Q: The target is an HPt domain-containing protein from a viral metagenome: MYSLNKYIFEEVCDNNMELYNDIMETIRCDYNEIIDKMAHELCIPEIRQLVHKLVGVILILEGKNYEIMYYLKLLLNIDKTATNLKHYQTYIKMITDYDKSFLGL

The starting design is a helical minibinder: SDEEIREQARTIARRLLRRARRHRRRHGPTDEIDDAYYDFLVNLAGSPRISLRSARILRLVARAFRRLALSPDFDEEEEEEQ

Predicted complex (target, then binder):
Amino acid sequence: MYSLNKYIFEEVCDNNMELYNDIMETIRCDYNEIIDKMAHELCIPEIRQLVHKLVGVILILEGKNYEIMYYLKLLLNIDKTATNLKHYQTYIKMITDYDKSFLGL
Amino acid sequence: SDEEIREQARTIARRLLRRARRHRRRHGPTDEIDDAYYDFLVNLAGSPRISLRSARILRLVARAFRRLALSPDFDEEEEEEQ
Repeated sequence: MYSLNKYIFEEVCDNNMELYNDIMETIRCDYNEIIDKMAHELCIPEIRQLVHKLVGVILILEGKNYEIMYYLKLLLNIDKTATNLKHYQTYIKMITDYDKSFLGL
Repeated sequence: SDEEIREQARTIARRLLRRARRHRRRHGPTDEIDDAYYDFLVNLAGSPRISLRSARILRLVARAFRRLALSPDFDEEEEEEQ
């Protein structure tokens, strides 16, 4: 059971429920694949690739949640500080554990 | 009908481009954000999980989005609709 993403339904799908369901099913599958991969040990290039994809998903769904975007930005810059390299698994956990049902996920 | 689908695709594309242009200052230059939206549409349309009807609509949306993003008039129209 999923919450309706009103932005996608009204603005992207023009109130077309068939198109909405097709789009959201695809996004949910892509999102879940990303989250599942992030649950395993990853090298830095893999983290950057997955985070880049996830940023795209969140932006398209009109995610206004600055907490998720904060951790995603830290992961995009994972090699910029020793702190990021030390704590990146915590950032991943914050992202994966956060309730995103309000986006329709 | 094909004409109704094309009109719907143009409407959707216009809405998406307006949103992409609102994000430009926060996330980078407009053409980088435009490209991200375009790539998203193309990726969805090519998904093995999406119906043929929805893929056709999304391909038309992607085409219309790209055409509008390259149009010099779009930003002026957006300012007039504020």

How does it sit?

A: Its first helix runs past target Tyr7, Val12 and Glu62. Its second lays Tyr37, Phe40 and Leu44 on a hydrophobic patch including target Ile23, Ile27 and Ile60, and its third reaches target Leu19 and Asp22. All structures and binding effects here are predictions and may be mistaken.

Q: What does the binder mutation His27Phe do?

A: It is predicted to be helpful and becomes the parent, the base for further steps. Histidine only grazes target Leu59 and Met69, while phenylalanine settles against target Met69, Leu72, Lys73 and Leu76. This largely nonpolar surface probably suits the greasier ring.

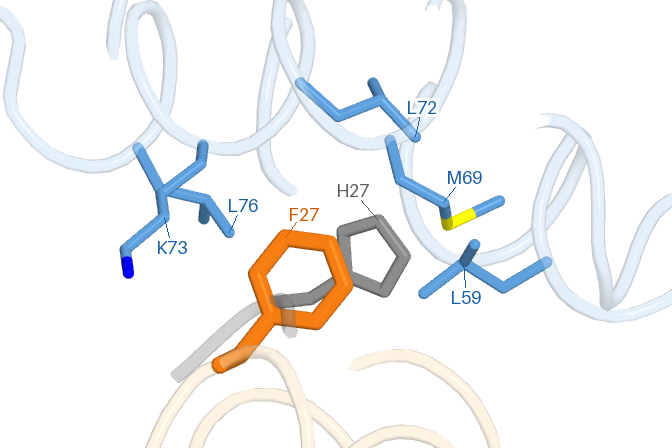
His27Phe near target Met69, Leu72 and Leu76, with the old binder overlaid on the new pose, the old side chain gray, the new orange and target residues blue. In every panel, a dashed line is a polar contact in that particular model; the text follows the consensus of the predictions, so the two can differ.

Q: And Arg15Asn with Ala36Tyr?

A: The pair is predicted to be harmless, with no gain, so the parent stays. Asn15 gives up arginine's salt bridges to target Glu11 and Asp14, while Tyr36 extends alanine's contact with target Val55 to His52 and Leu76. Loss and gain may cancel.

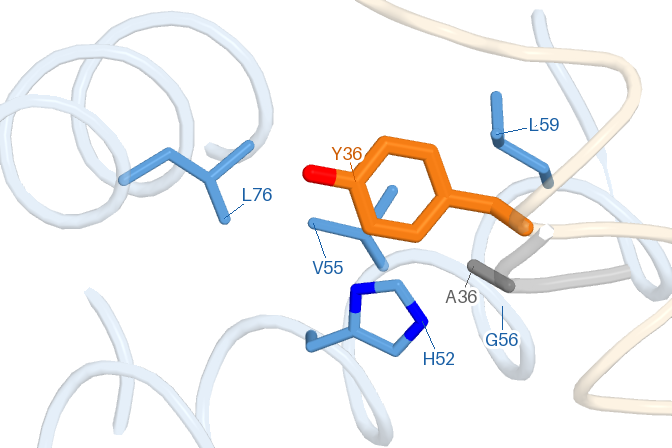
Ala36Tyr beside target His52, Val55 and Leu76.

Q: Arg19Met with Phe27His?

A: The calculation disfavors them. Met19 still touches target Tyr7 but cannot make arginine's hydrogen bond to the target Leu59 backbone. His27 reaches the target Lys73 backbone but leaves Leu72 and Leu76, undoing the earlier improvement. Either mutation could contribute.

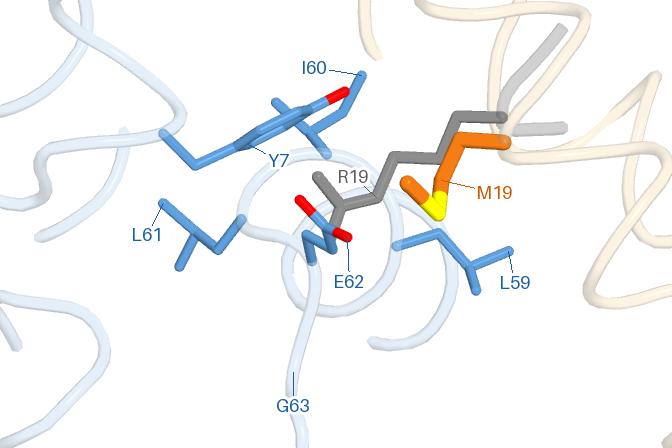
Arg19Met near target Tyr7, Leu59 and Glu62.

Q: What about Arg19Gln with Ala36Tyr?

A: This design is expected to be a stronger binder and becomes the parent. Gln19 trades arginine's bond to the target Leu59 backbone for hydrogen bonds to target Glu62 and the Ile60 backbone. Tyr36 covers target His52, Val55 and Leu59. Neither mutation is tested alone, so the credit stays with the pair.

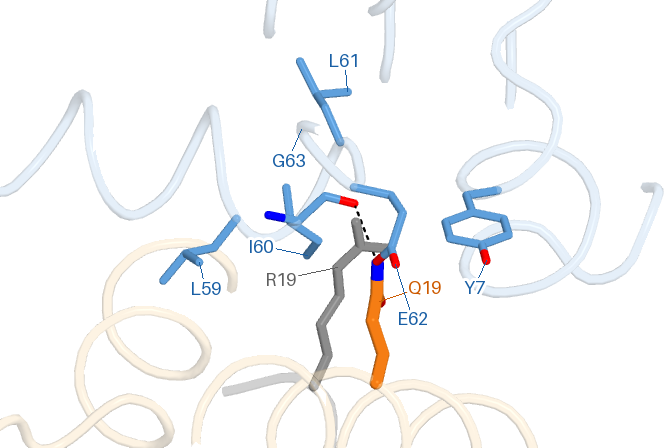
Arg19Gln near target Ile60 and Glu62.

Q: Tyr36Asp, Tyr37Phe, Phe40Trp and Ser54His?

A: Together they are predicted to be harmful. Asp36 hydrogen-bonds to target His52 but abandons Val55 and Leu59. Phe37 lacks the hydroxyl that reaches the target Leu59 backbone. Trp40 shifts from target Gly56 toward Asp30, and His54 keeps serine's bond to target Asp22. The losses around target Leu59 are a plausible cause.

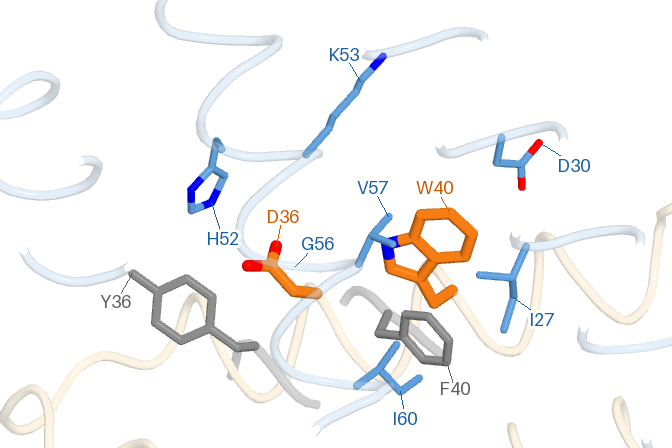
Phe40Trp and Tyr36Asp near target Asp30, His52 and Ile60.

Q: Leu44Tyr?

A: The calculation has no preference, and the parent stands. Tyrosine leaves target Ile23 for Ile27 and hydrogen-bonds to target Asp30, while binder Phe40 loses some packing. It looks like an even exchange.

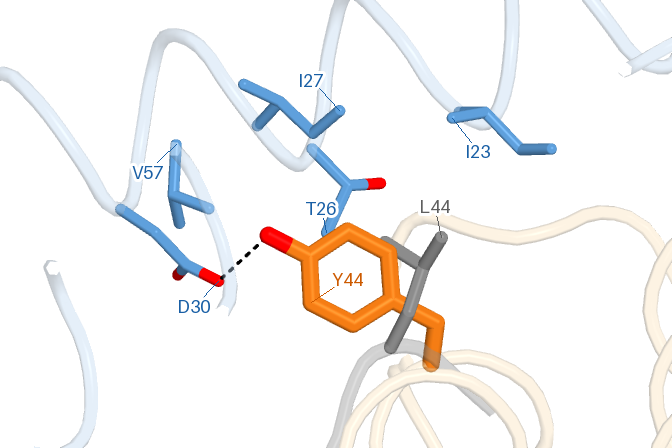
Leu44Tyr among target Ile23, Ile27 and Asp30.

Q: How do Ile12Ala and Asp31Lys fare?

A: A much weaker binder is expected. Isoleucine rests on target Val12 and Asp14, whereas alanine hardly reaches Val12, and the binder shifts position. Binder residue 31 has no lasting target contact either way, so the truncation is the likelier cause.

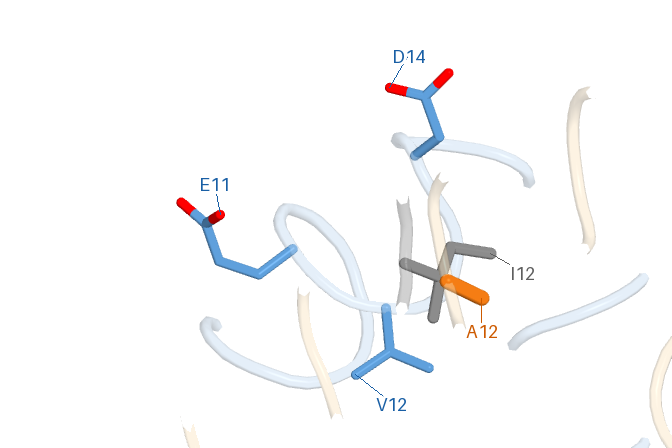
Ile12Ala beside target Val12 and Asp14.

Q: Gln8Glu, Tyr37Pro, Arg53Gln and Ile57Thr?

A: They are strongly disfavored by the calculation, which cannot place the binder reliably. Proline may disrupt the second helix while removing a ring from target Leu59 and Ile60. Gln53 cannot keep arginine's salt bridge to target Glu18, and Glu8 would bring negative charge near target Asp14. The parent's Ile57 only brushes target Leu19. Blame cannot be divided.

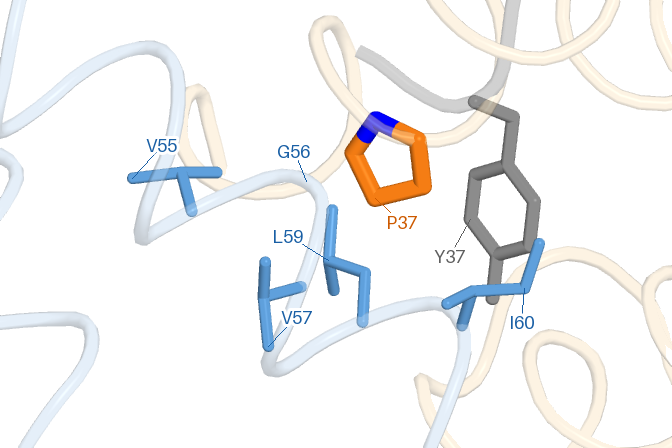
Tyr37Pro near target Leu59 and Ile60, with the variant overlaid on the earlier pose.

Q: Phe40Glu?

A: It is favored by the calculation and carried forward. Glutamate keeps the ring's contacts with target Gly56, Val57 and Ile60, but loses Ile27 and sits near the like-charged target Asp30. Binder Leu41 gains target Ile60, yet the contacts do not clearly explain the improvement.

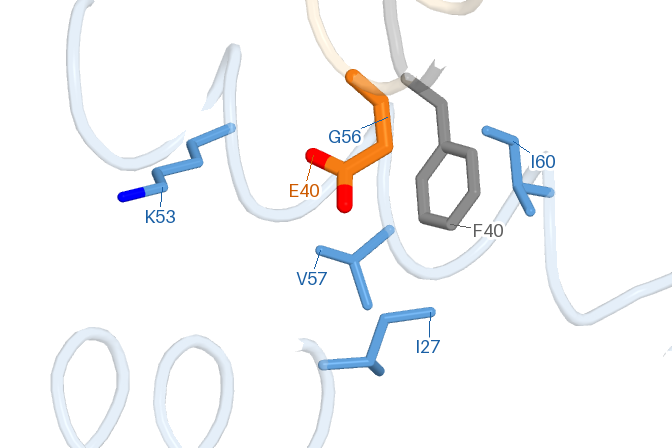
Phe40Glu near target Gly56, Val57 and Ile60.

Q: His23Ile?

A: This is predicted to be harmless but is not adopted. Both side chains lie against target Leu59, and histidine's bond to the target Glu62 backbone disappears, so that bond seems dispensable.

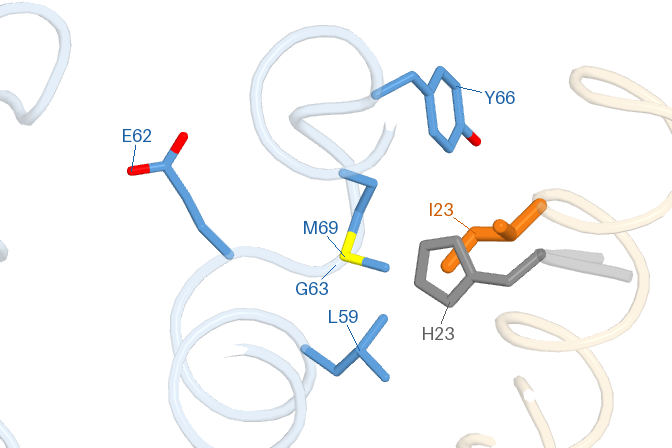
His23Ile near target Leu59 and Glu62.

Q: Pro48Gly with Ile50Val?

A: The result is expected to be a weaker binder. Val50 touches target Asp22 as isoleucine does, and binder residue 48 stays clear of the target. Neighboring binder Ser47 loses its hold on target Thr26, perhaps because glycine loosens the loop.

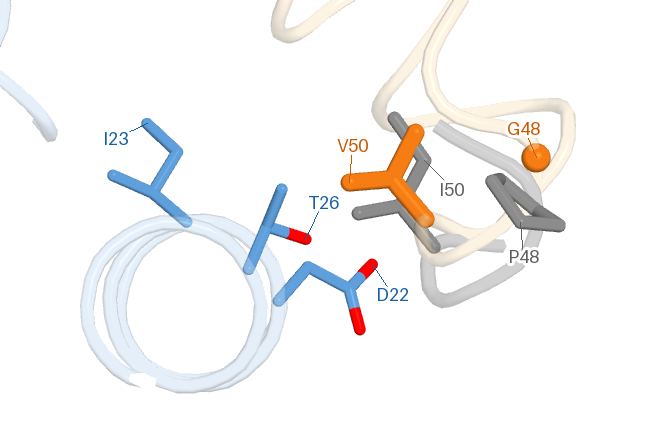
Ile50Val and Pro48Gly near target Asp22 and Thr26.

Q: Arg15Asn, His23Asn, Pro29Leu and Glu76Ala?

A: The set is predicted to be helpful and becomes the parent. Asn15 keeps the bond to the target Glu11 backbone but loses the Asp14 salt bridge, while binder Gln8 gains hydrogen bonds to that aspartate. Asn23 bonds to the backbone of target Leu59 instead of Glu62. Leu29 reaches target Leu59 and Lys73, where proline has no stable contact. Binder residue 76 remains outside the interface. No mutation's share is isolated.

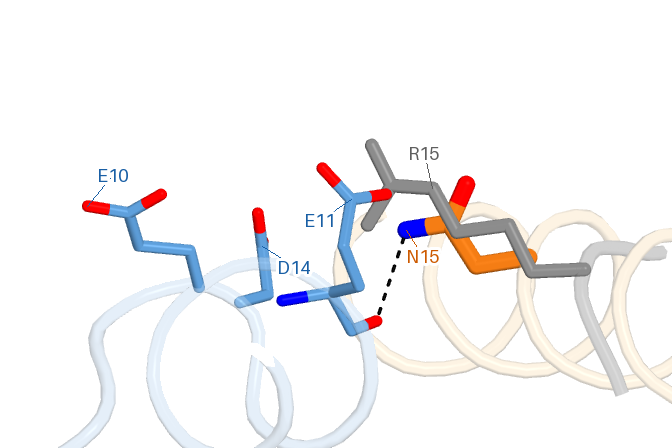
Arg15Asn beside target Glu11 and Asp14.

Q: Ile50Val alone?

A: It is predicted to be harmless, leaving the parent in place. Valine preserves the contact with target Asp22, which suggests that glycine caused the earlier setback, although the parent differs.

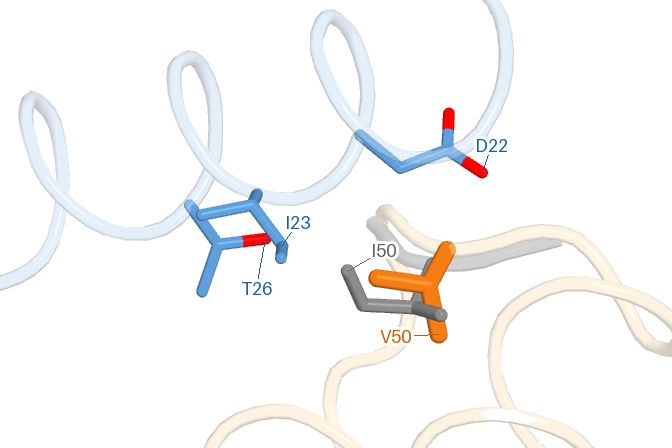
Ile50Val beside target Asp22.

Q: Gln8Tyr, Leu44Glu, Ser54Lys and Leu58Met?

A: These are predicted to be very harmful, and no reliable binding arrangement emerges. They replace glutamine's hydrogen bonds to target Asp14 and Asn16, serine's to target Asp22, and leucines lying on target Leu19, Ile23 and Thr26. Putting Glu44 against hydrophobic target Ile23 may be costly, but any of the four could matter.

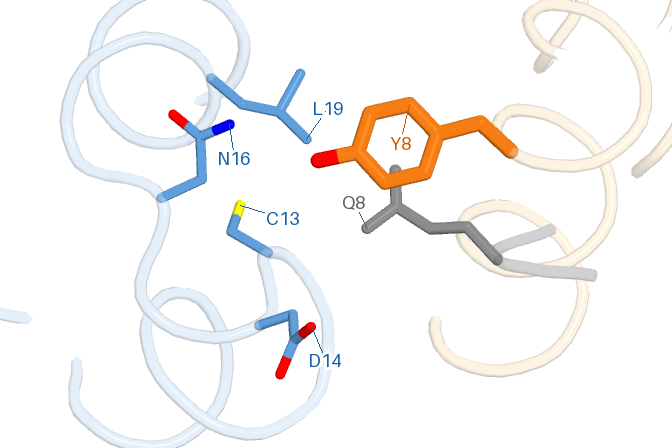
Gln8Tyr near target Asp14 and Asn16.

Q: Ile12Leu?

A: The calculation strongly disfavors it. Isoleucine touches target Val12, Cys13 and Asp14, but leucine keeps only Val12. The binder moves, and its Gln8 loses target Asp14. Taken with the alanine variant, this suggests that isoleucine's branched shape matters beyond its hydrophobicity.

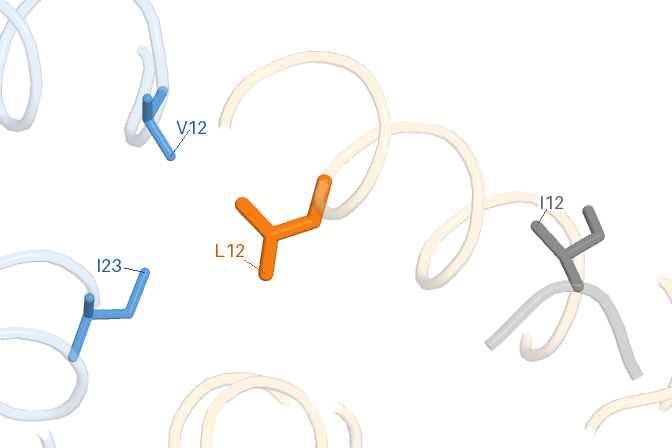
Ile12Leu near target Val12 and Ile23, with the old binder overlaid on the new pose.

Q: Arg49Ile?

A: Binding is expected to stay about the same, so the parent is kept. This loop residue swaps contact with target Cys29 for Glu25. The arginine forms no salt bridge, which may be why its charge is expendable.

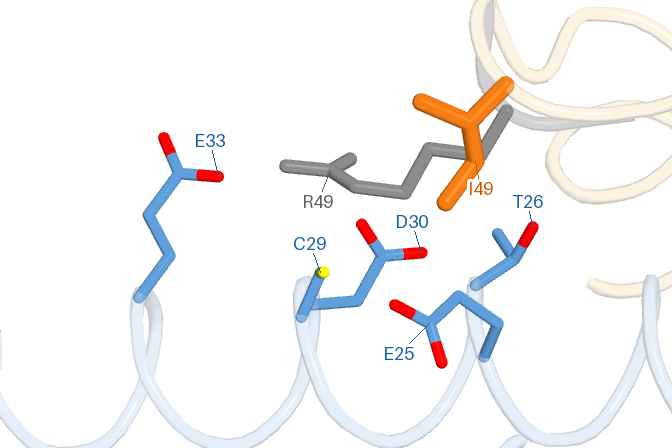
Arg49Ile near target Glu25 and Cys29.

Q: Gln19Tyr, Arg22Glu, Ile50Val and Leu58Met?

A: The combination is predicted to be harmful. Tyr19 lies against target Tyr7 and Lys64 but loses glutamine's hydrogen bonds to Tyr7 and the Ile60 backbone. Glu22 forfeits arginine's bond to target Tyr7 and salt bridge to Glu62. Val50 and Met58 retain their contacts, so the polar losses are the likelier explanation.

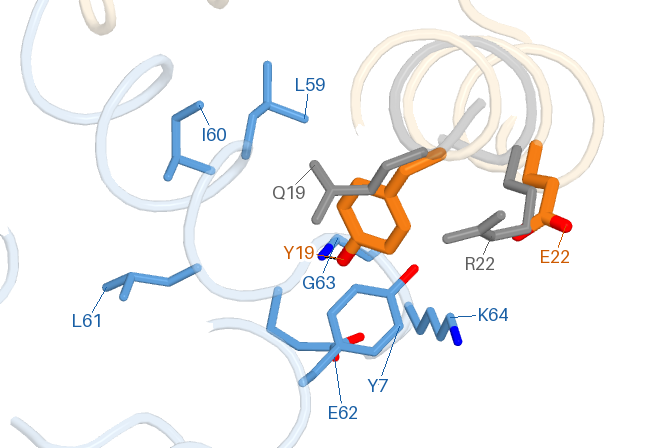
Gln19Tyr and Arg22Glu near target Tyr7, Glu62 and Lys64.

Q: Arg26Ile?

A: It is neither favored nor disfavored by the calculation, and is not kept. Arginine has no persistent target partner in this parent, and isoleucine merely skims target Asn65, so little appears to be at stake.

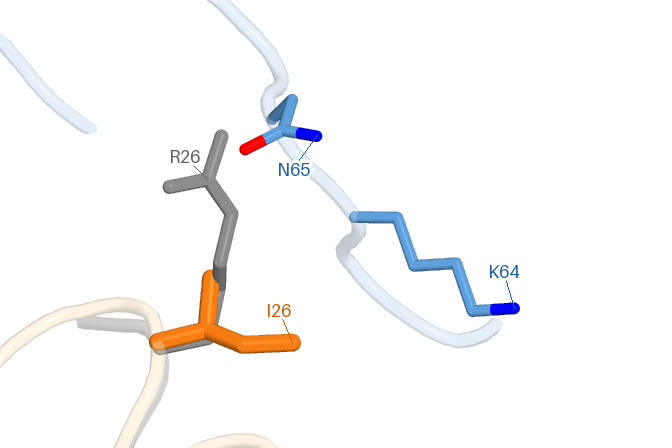
Arg26Ile near target Lys64 and Asn65.

Q: Which design is best overall?

A: The one carrying Arg15Asn, Arg19Gln, His23Asn, His27Phe, Pro29Leu, Ala36Tyr, Phe40Glu and Glu76Ala. It is expected to be a much stronger binder than the start, with a confidently modelled interface.

Its sequence is: SDEEIREQARTIARNLLRQARRNRRRFGLTDEIDDYYYDELVNLAGSPRISLRSARILRLVARAFRRLALSPDFDAEEEEEQ

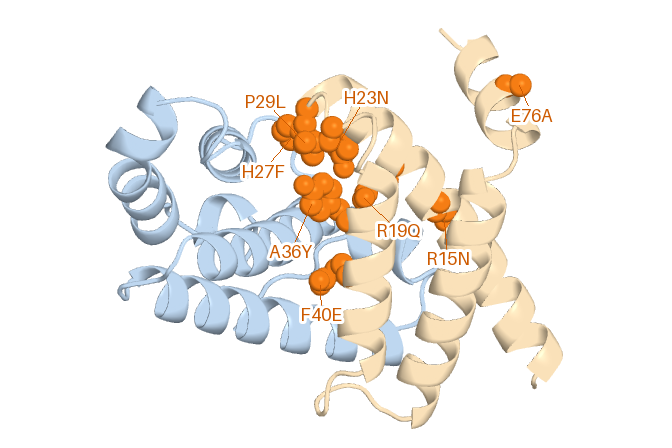
The final complex, with the target pale blue, the binder pale orange and side chains that differ from the start as orange spheres.

Q: What does this target want from a binder?

A: The predictions favor isoleucine at binder position 12, against target Val12, and phenylalanine at 27, near target Met69. They also favor Glu40 over phenylalanine, for unclear reasons.

Evidence from combined mutations is less certain. It supports nonpolar cover of target Leu59 by binder Leu29, Tyr36 and Tyr37, and hydrophobic contact with target Ile23 from binder positions 44 and 58, though Tyr44 can reach Ile27 instead. Around these, it favors hydrogen-bonding side chains: binder Gln8 at target Asp14, binder Gln19 and Arg22 near target Tyr7 and Glu62, and binder Ser54 at target Asp22. Binder positions 23, 26, 49 and 50 tolerate the single mutations tried.

The predictions argue against shrinking or reshaping binder Ile12 and, more tentatively, against proline at 37, glycine at 48, or acidic residues at 22, 36 and 44.